# A nanobody on the helices of an LXG domain

The starting design was a nanobody whose three CDR loops lay against a largely helical surface of its target, an LXG domain-containing protein from Lactobacillales. All structures and binding effects described here, however reasonable, were computed and not measured.

Target: MFSKTPVELLLKDFSNLLNKCQSCFDLVTTRRYNEYLAILTTAEAYALAEKAYIRCDQNVELQTQEVADFVNAFDEFYFELKQILFHDNDDLVSFAACLKRMQDEYEGLTASFDLL

Starting nanobody, numbered sequentially like the target: EVQLVESGGGLVQPGRSLTLSCAASGSDDDIAEYGWYRQAPGKQRELVAAIGPRFPRYADSVKGRFTISRDNAKNSIYLQMNSLRPEDTALYYCARRDRSSKTYEYWGQGTQVTVSS

Structure prediction before any mutation:
């Protein structure tokens, strides 16, 4: 009925990103995972993140601490994912913690906004 | 152990510019969030600017005049202060935010900025 606000669009971007990060996690934690598919899925996650970052850059009202906390959680997850894919790092406990932090930050972010 | 050392403070005339630097050591990542805080005599410490890996954030009182930046290769954080005013006079601190507690837990000793005729 009404046009989506910048906040609503960002939350959709973050939800899509979180779902893609879950897919990355599921892929790389499978024994003998398909490396090409994992790299492709990682690139898709990065592209979704860039879309969200452009929205934040274009809308100063989105430049809040809560949004920054989610973005930082993704950057930590993405850093760990690259260590797994390209640098023989197999610290899955730290990697899982990064995904959990993204989930927690998303939930906190949605609670901090007055969504209808 | 994270250690933060500020530099670049001094006495400047109103309308002039000054650049503060913060050298971070013991930091192991380019995703850390840093902030510049300031405290004038008799006032509470206030956030001036913060920067994570993606976008900066500014206090309303400094928007358009101050710019925070980072150079991960030098592990350094900068605050460019343009169009300085007497009310910008304060002790400026660099700080690093702990992601788990969501508070700034690592602080430098501060560098004094004085804006006076």

In CDR1, Ile31 rested on target Asp75 and Glu76, while Glu33 hydrogen-bonded to target Gln65 and Asn72. In CDR2, Pro53, Phe55 and Arg57 packed along the surface, and Arg54 formed salt bridges with target Glu50 and Asp75. From CDR3, Arg97, Arg99 and Lys102 paired with target Asp69, Glu76 and Glu105, respectively. This design was the first template, the best design so far, on which mutations were made.

## 1. Positions 55 and 99

With valine in place of Phe55 and glutamine in place of Arg99, predicted affinity fell sharply. No reliable complex emerged. Valine may have been too small for the patch around target Val67 and Ala68, and glutamine lacked the charge to pair with target Glu76.

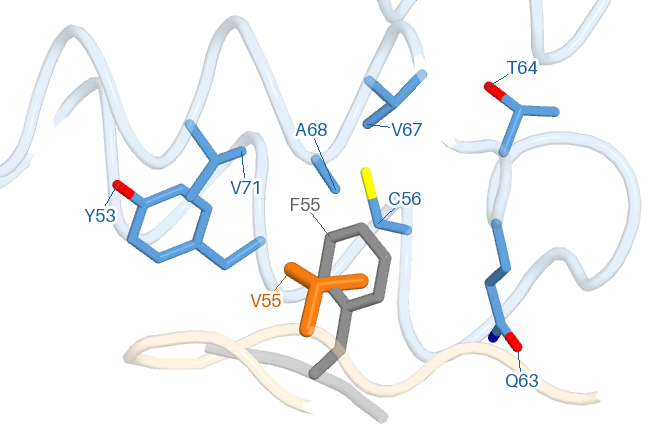
Valine (orange) in place of Phe55 (gray), with target residues including Val67 and Ala68 in blue. Throughout, dashed lines are the polar contacts of just the one model drawn; the description keeps to bonds found in a majority of the models.

## 2. Positions 54 and 55

Asparagine in place of Arg54, with tyrosine in place of Phe55, was predicted to be severely damaging. The nanobody could not be placed with confidence. Lost salt bridges or a hydroxyl on a mostly nonpolar patch could have been responsible.

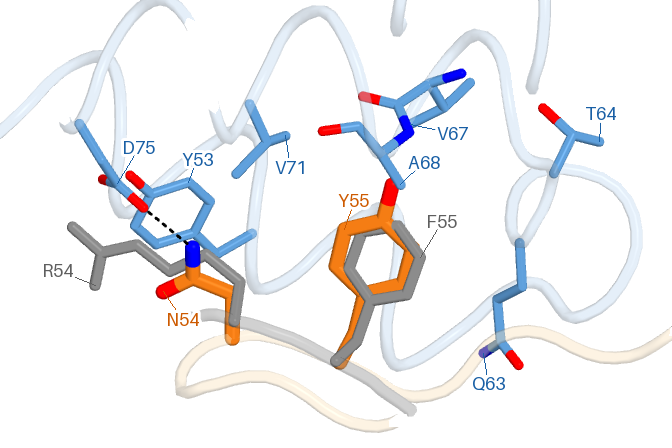
Asn54 and Tyr55, with target Tyr53, Val67 and Asp75.

## 3. Positions 53 and 102

Glycine in place of Pro53 and valine in place of Lys102 were expected to hurt greatly. The binding geometry became uncertain. Glycine may have loosened CDR2, while valine could not keep the salt bridge to target Glu105.

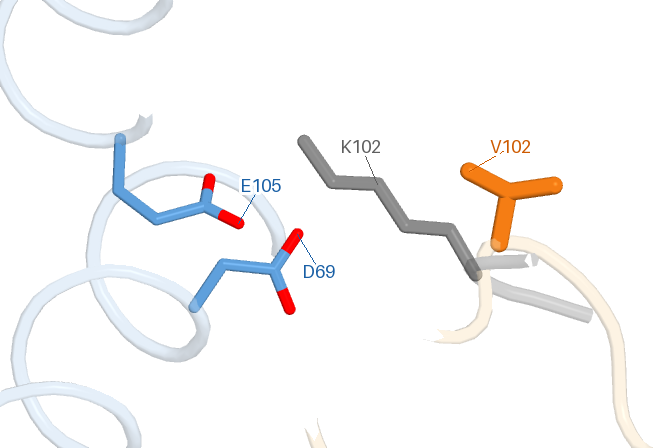
Val102, overlaid on the earlier pose, with target Asp69 and Glu105.

## 4. Position 57

Predicted affinity rose with leucine in place of Arg57. Leucine gave up a hydrogen bond to target Gln65 but still lay against target Gln63, Thr64 and Gln65, and binder Glu33 gained packing against target Asn72. Nonpolar contact apparently mattered more here than the hydrogen bond. This variant became the template.

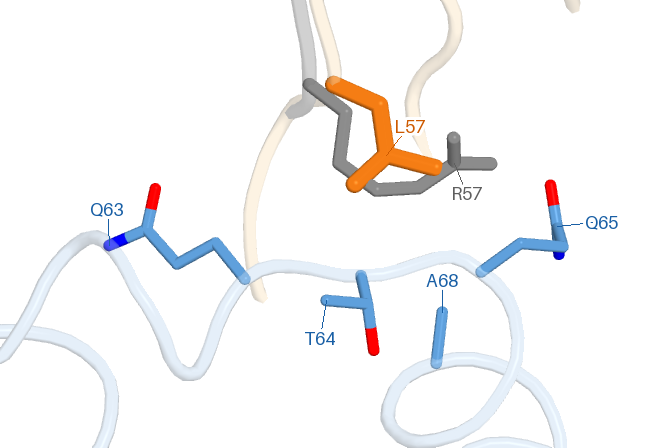
Leucine in place of Arg57, with target Gln63, Thr64 and Gln65.

## 5. Positions 31 and 97

Tyrosine in place of Ile31, together with histidine in place of Arg97, was predicted to be very harmful. No dependable structure resulted. Histidine, shorter and mostly neutral, probably could not sustain the salt bridge to target Asp69, although tyrosine may also have contributed.

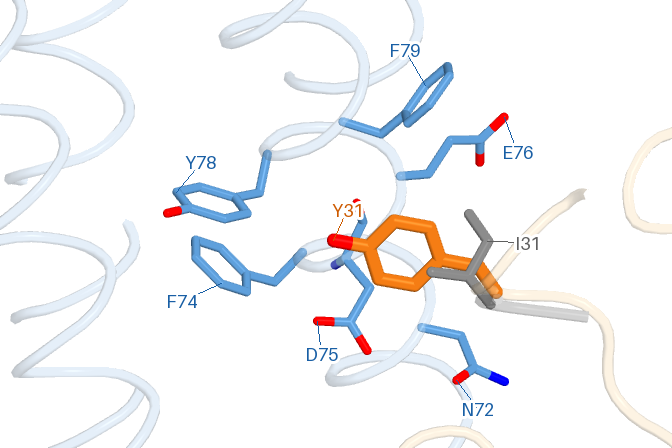
Tyr31, overlaid on the earlier pose, with target Asp75, Glu76 and Phe79.

## 6. Position 97

With serine in place of Arg97, predicted affinity decreased steeply. Arginine had both lain along target Gln65 and paired with target Asp69. Its replacement alone left the complex ill-defined, suggesting that it served as an anchor.

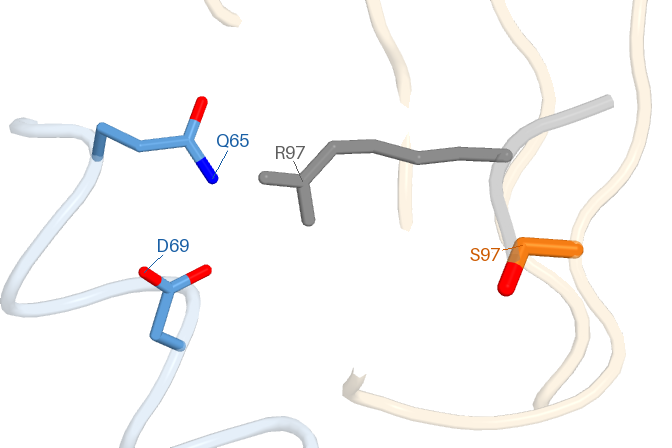
Serine in place of Arg97, with target Gln65 and Asp69.

## 7. Position 97

Threonine in place of Arg97 was expected to hurt badly. Again no trustworthy arrangement was found. Like serine, threonine offered a hydroxyl where target Asp69 seemed to require reach and positive charge.

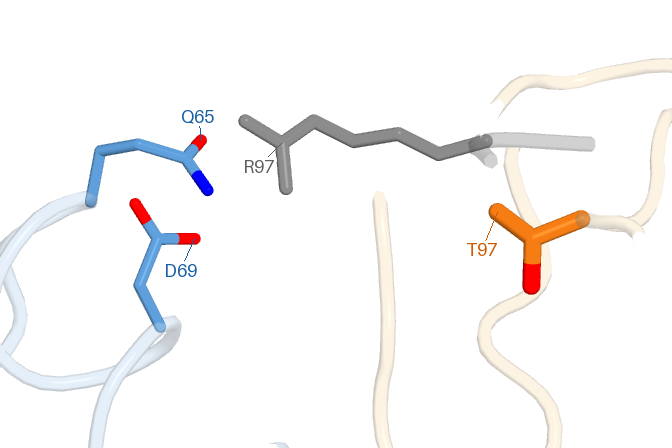
Threonine in place of Arg97, with target Gln65 and Asp69.

## 8. Position 33

Glycine in place of Glu33 was predicted to be damaging. The hydrogen bonds to target Gln65 and Asn72 disappeared, and binder Ile31 lost contact with target Asp75. Those interactions apparently outweighed any repulsion between the glutamate and nearby target Asp69.

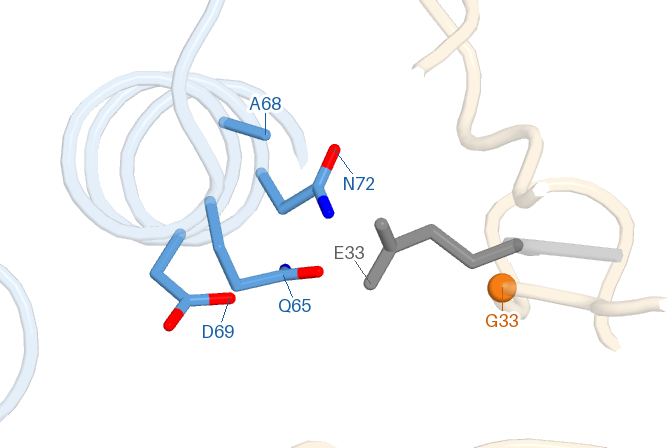
Glycine in place of Glu33, with target Gln65, Asp69 and Asn72.

## 9. Positions 31 and 54

Arginine in place of Ile31 and lysine in place of Arg54 were predicted to be tolerated, without clear gain. Position 31 exchanged target Glu76 for Phe79. Lysine kept the salt bridge to target Asp75 but not Glu50, hinting that the latter was dispensable in this pairing. The template was retained.

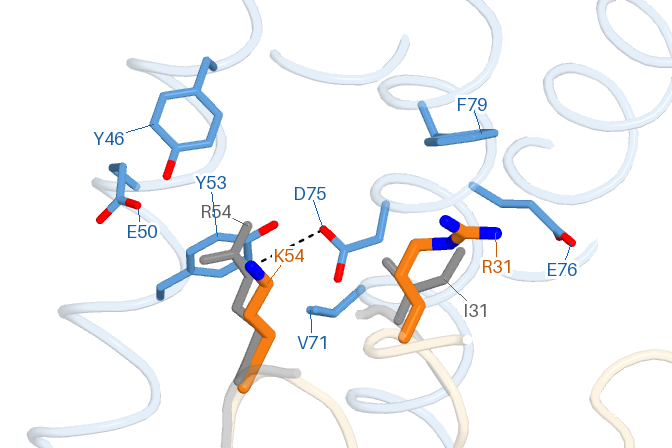
Arg31 and Lys54, with target Glu50, Asp75 and Phe79.

## 10. Positions 31 and 53

With phenylalanine in place of Ile31 and leucine in place of Pro53, predicted affinity increased greatly. Position 31 kept target Glu76 and traded Asp75 for Phe79, while position 53 moved from target Asn72 to Asp75. Nearby, binder Phe55 exchanged target Gln63 for Val71, and binder Leu57 reached target Ala68.

Contact between aromatic rings and broader nonpolar packing plausibly explained the gain, though neither mutation was tested alone. This variant, still carrying Leu57, became the template.

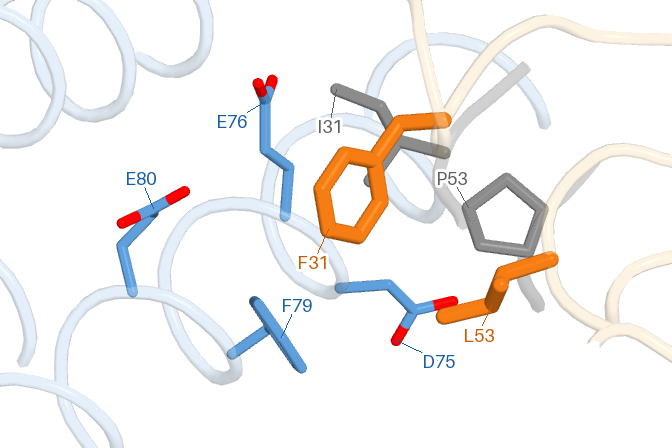
Phe31 and Leu53, with target Asp75, Glu76 and Phe79 and the old binder overlaid on the new pose.

## 11. Positions 52 and 57

Alanine in place of Gly52, with glutamine in place of Leu57, was predicted to be highly damaging. Alanine, like glycine, only grazed target Asn72. Glutamine hydrogen-bonded to target Gln65 but lost leucine's packing against target Gln63, Thr64 and Ala68. As with arginine, polar bonding seemed a poor substitute for a nonpolar side chain, though alanine might also have strained the loop.

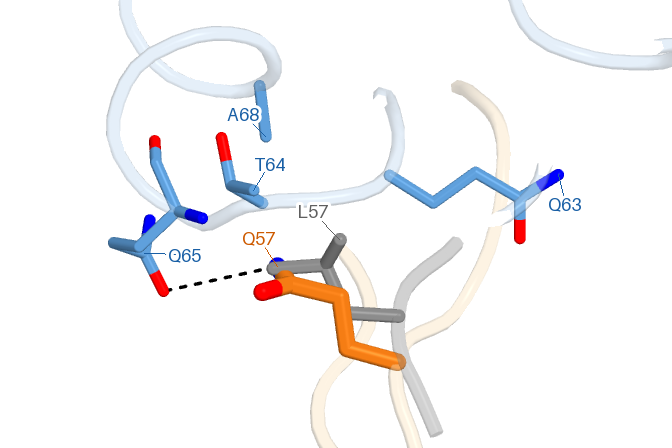
Glutamine in place of Leu57, with target Gln63, Gln65 and Ala68.

## 12. Position 99

Serine in place of Arg99 was predicted to be harmless, and the template stood. The salt bridge to target Glu76 vanished, but so did the close approach to positively charged target Arg101. Attraction and repulsion may have roughly cancelled.

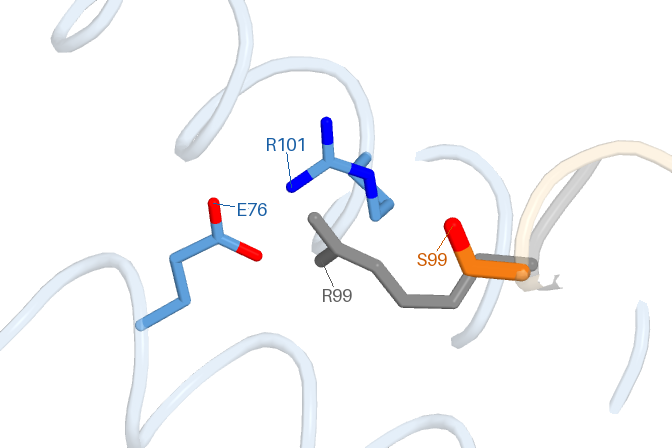
Serine in place of Arg99, with target Glu76 and Arg101.

## 13. Positions 54 and 100

With histidine in place of Arg54 and glycine in place of Ser100, predicted affinity fell steeply. Histidine touched target Tyr53 and Val71 and hydrogen-bonded to target Asp75, but the salt bridges were gone. The glycine backbone bonded to target Glu76. Lost charge pairing or a looser CDR3 could have outweighed these new contacts.

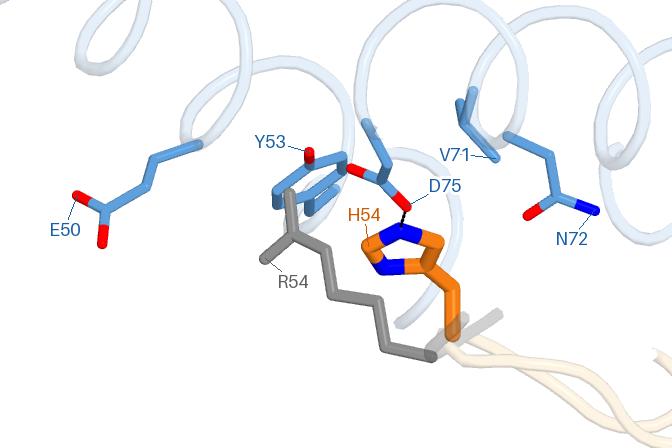
Histidine in place of Arg54, with target Glu50, Tyr53 and Asp75.

## 14. Positions 30 and 55

Arginine in place of Asp30 and methionine in place of Phe55 left predicted affinity essentially unchanged. Arginine reached target Phe79, where aspartate had made no lasting contact. Methionine covered target Tyr53, Val67, Ala68 and Val71 as the ring had, suggesting that nonpolar bulk could suffice. Neither mutation was kept.

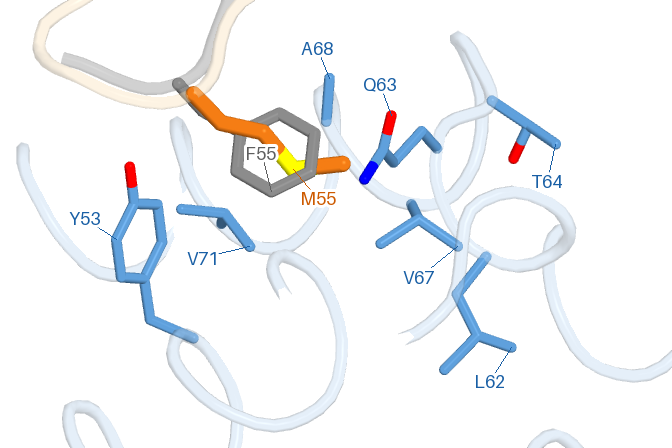
Methionine in place of Phe55, with target Tyr53, Val67 and Val71.

## 15. Positions 53 and 54

Proline in place of Leu53 and histidine in place of Arg54 were expected to hurt. Proline returned to target Asn72, and histidine again replaced salt bridges with packing and a hydrogen bond. Binder Phe55 and Leu57 also lost target Val71 and Ala68, respectively, so the cost may have been spread across CDR2.

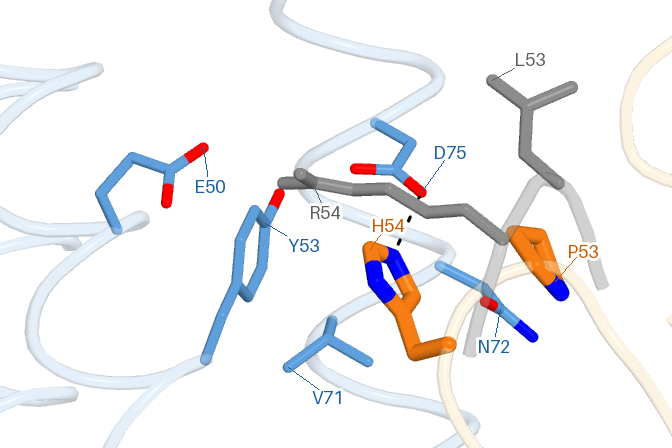
Pro53 and His54, with target Glu50, Asn72 and Asp75.

## 16. Position 100

Glycine in place of Ser100 was predicted to be very harmful. Serine had made no persistent target contact, and glycine merely brushed target Arg101. Yet binder Arg97 lost its packing against target Gln65, and binder Arg99 its salt bridge. Serine probably helped to shape CDR3, so this mutation could explain much of the loss in variant 13.

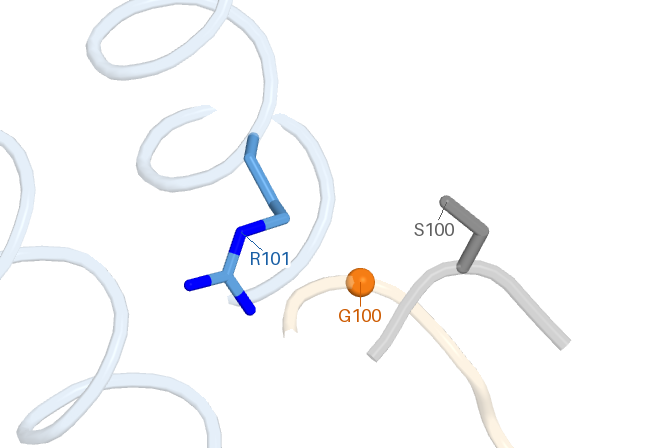
Gly100, with target Arg101 and the old binder overlaid on the new pose.

## 17. Positions 30 and 33

With arginine in place of Asp30 and glutamine in place of Glu33, predicted affinity decreased. Arginine again met target Phe79. Glutamine removed the like charge near target Asp69 and kept the hydrogen bond to target Gln65, but lost that to Asn72, which bonded to the backbone of binder Phe31. Since Arg30 had been tolerated in variant 14, glutamine was the likelier cause.

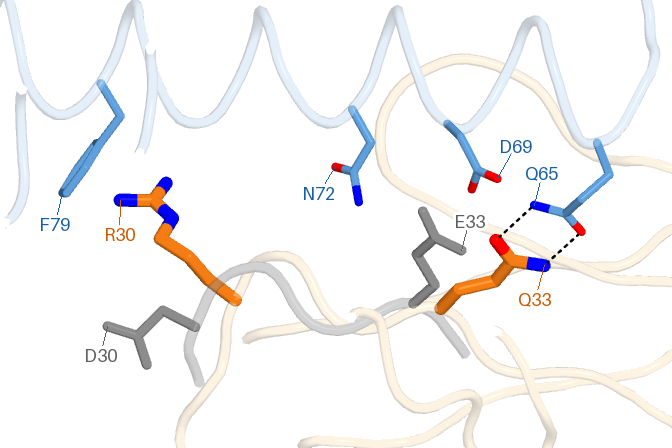
Arg30 and Gln33, with target Gln65, Asn72 and Phe79.

## What the target favored

Variant 10 was the best design, with predicted binding far better than at the start. It carried phenylalanine in place of Ile31 and leucine in place of both Pro53 and Arg57.

Final nanobody: EVQLVESGGGLVQPGRSLTLSCAASGSDDDFAEYGWYRQAPGKQRELVAAIGLRFPLYADSVKGRFTISRDNAKNSIYLQMNSLRPEDTALYYCARRDRSSKTYEYWGQGTQVTVSS

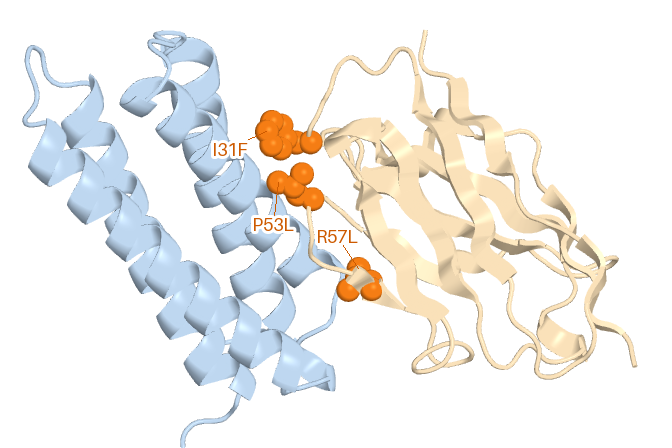
The final complex, with the target pale blue, the binder pale orange and the mutated side chains as orange spheres.

The predictions favored nonpolar packing combined with long, positive side chains. On the binder, that meant phenylalanine at 31 against target Phe79, together with leucine at 53, a large nonpolar residue at 55 over target Val67, Ala68 and Val71, and leucine at 57. They also favored arginine at 97 for target Asp69, a positive charge at 54 for target Asp75, and glutamate at 33 for target Gln65 and Asn72.

Binder positions 30 and 99 appeared more forgiving. The changes to avoid, by these predictions, were short neutral side chains at 97 and glycine at 33 or 100, and, on the evidence of paired mutations only, neutral residues at 54 and glutamine at 33 or 57.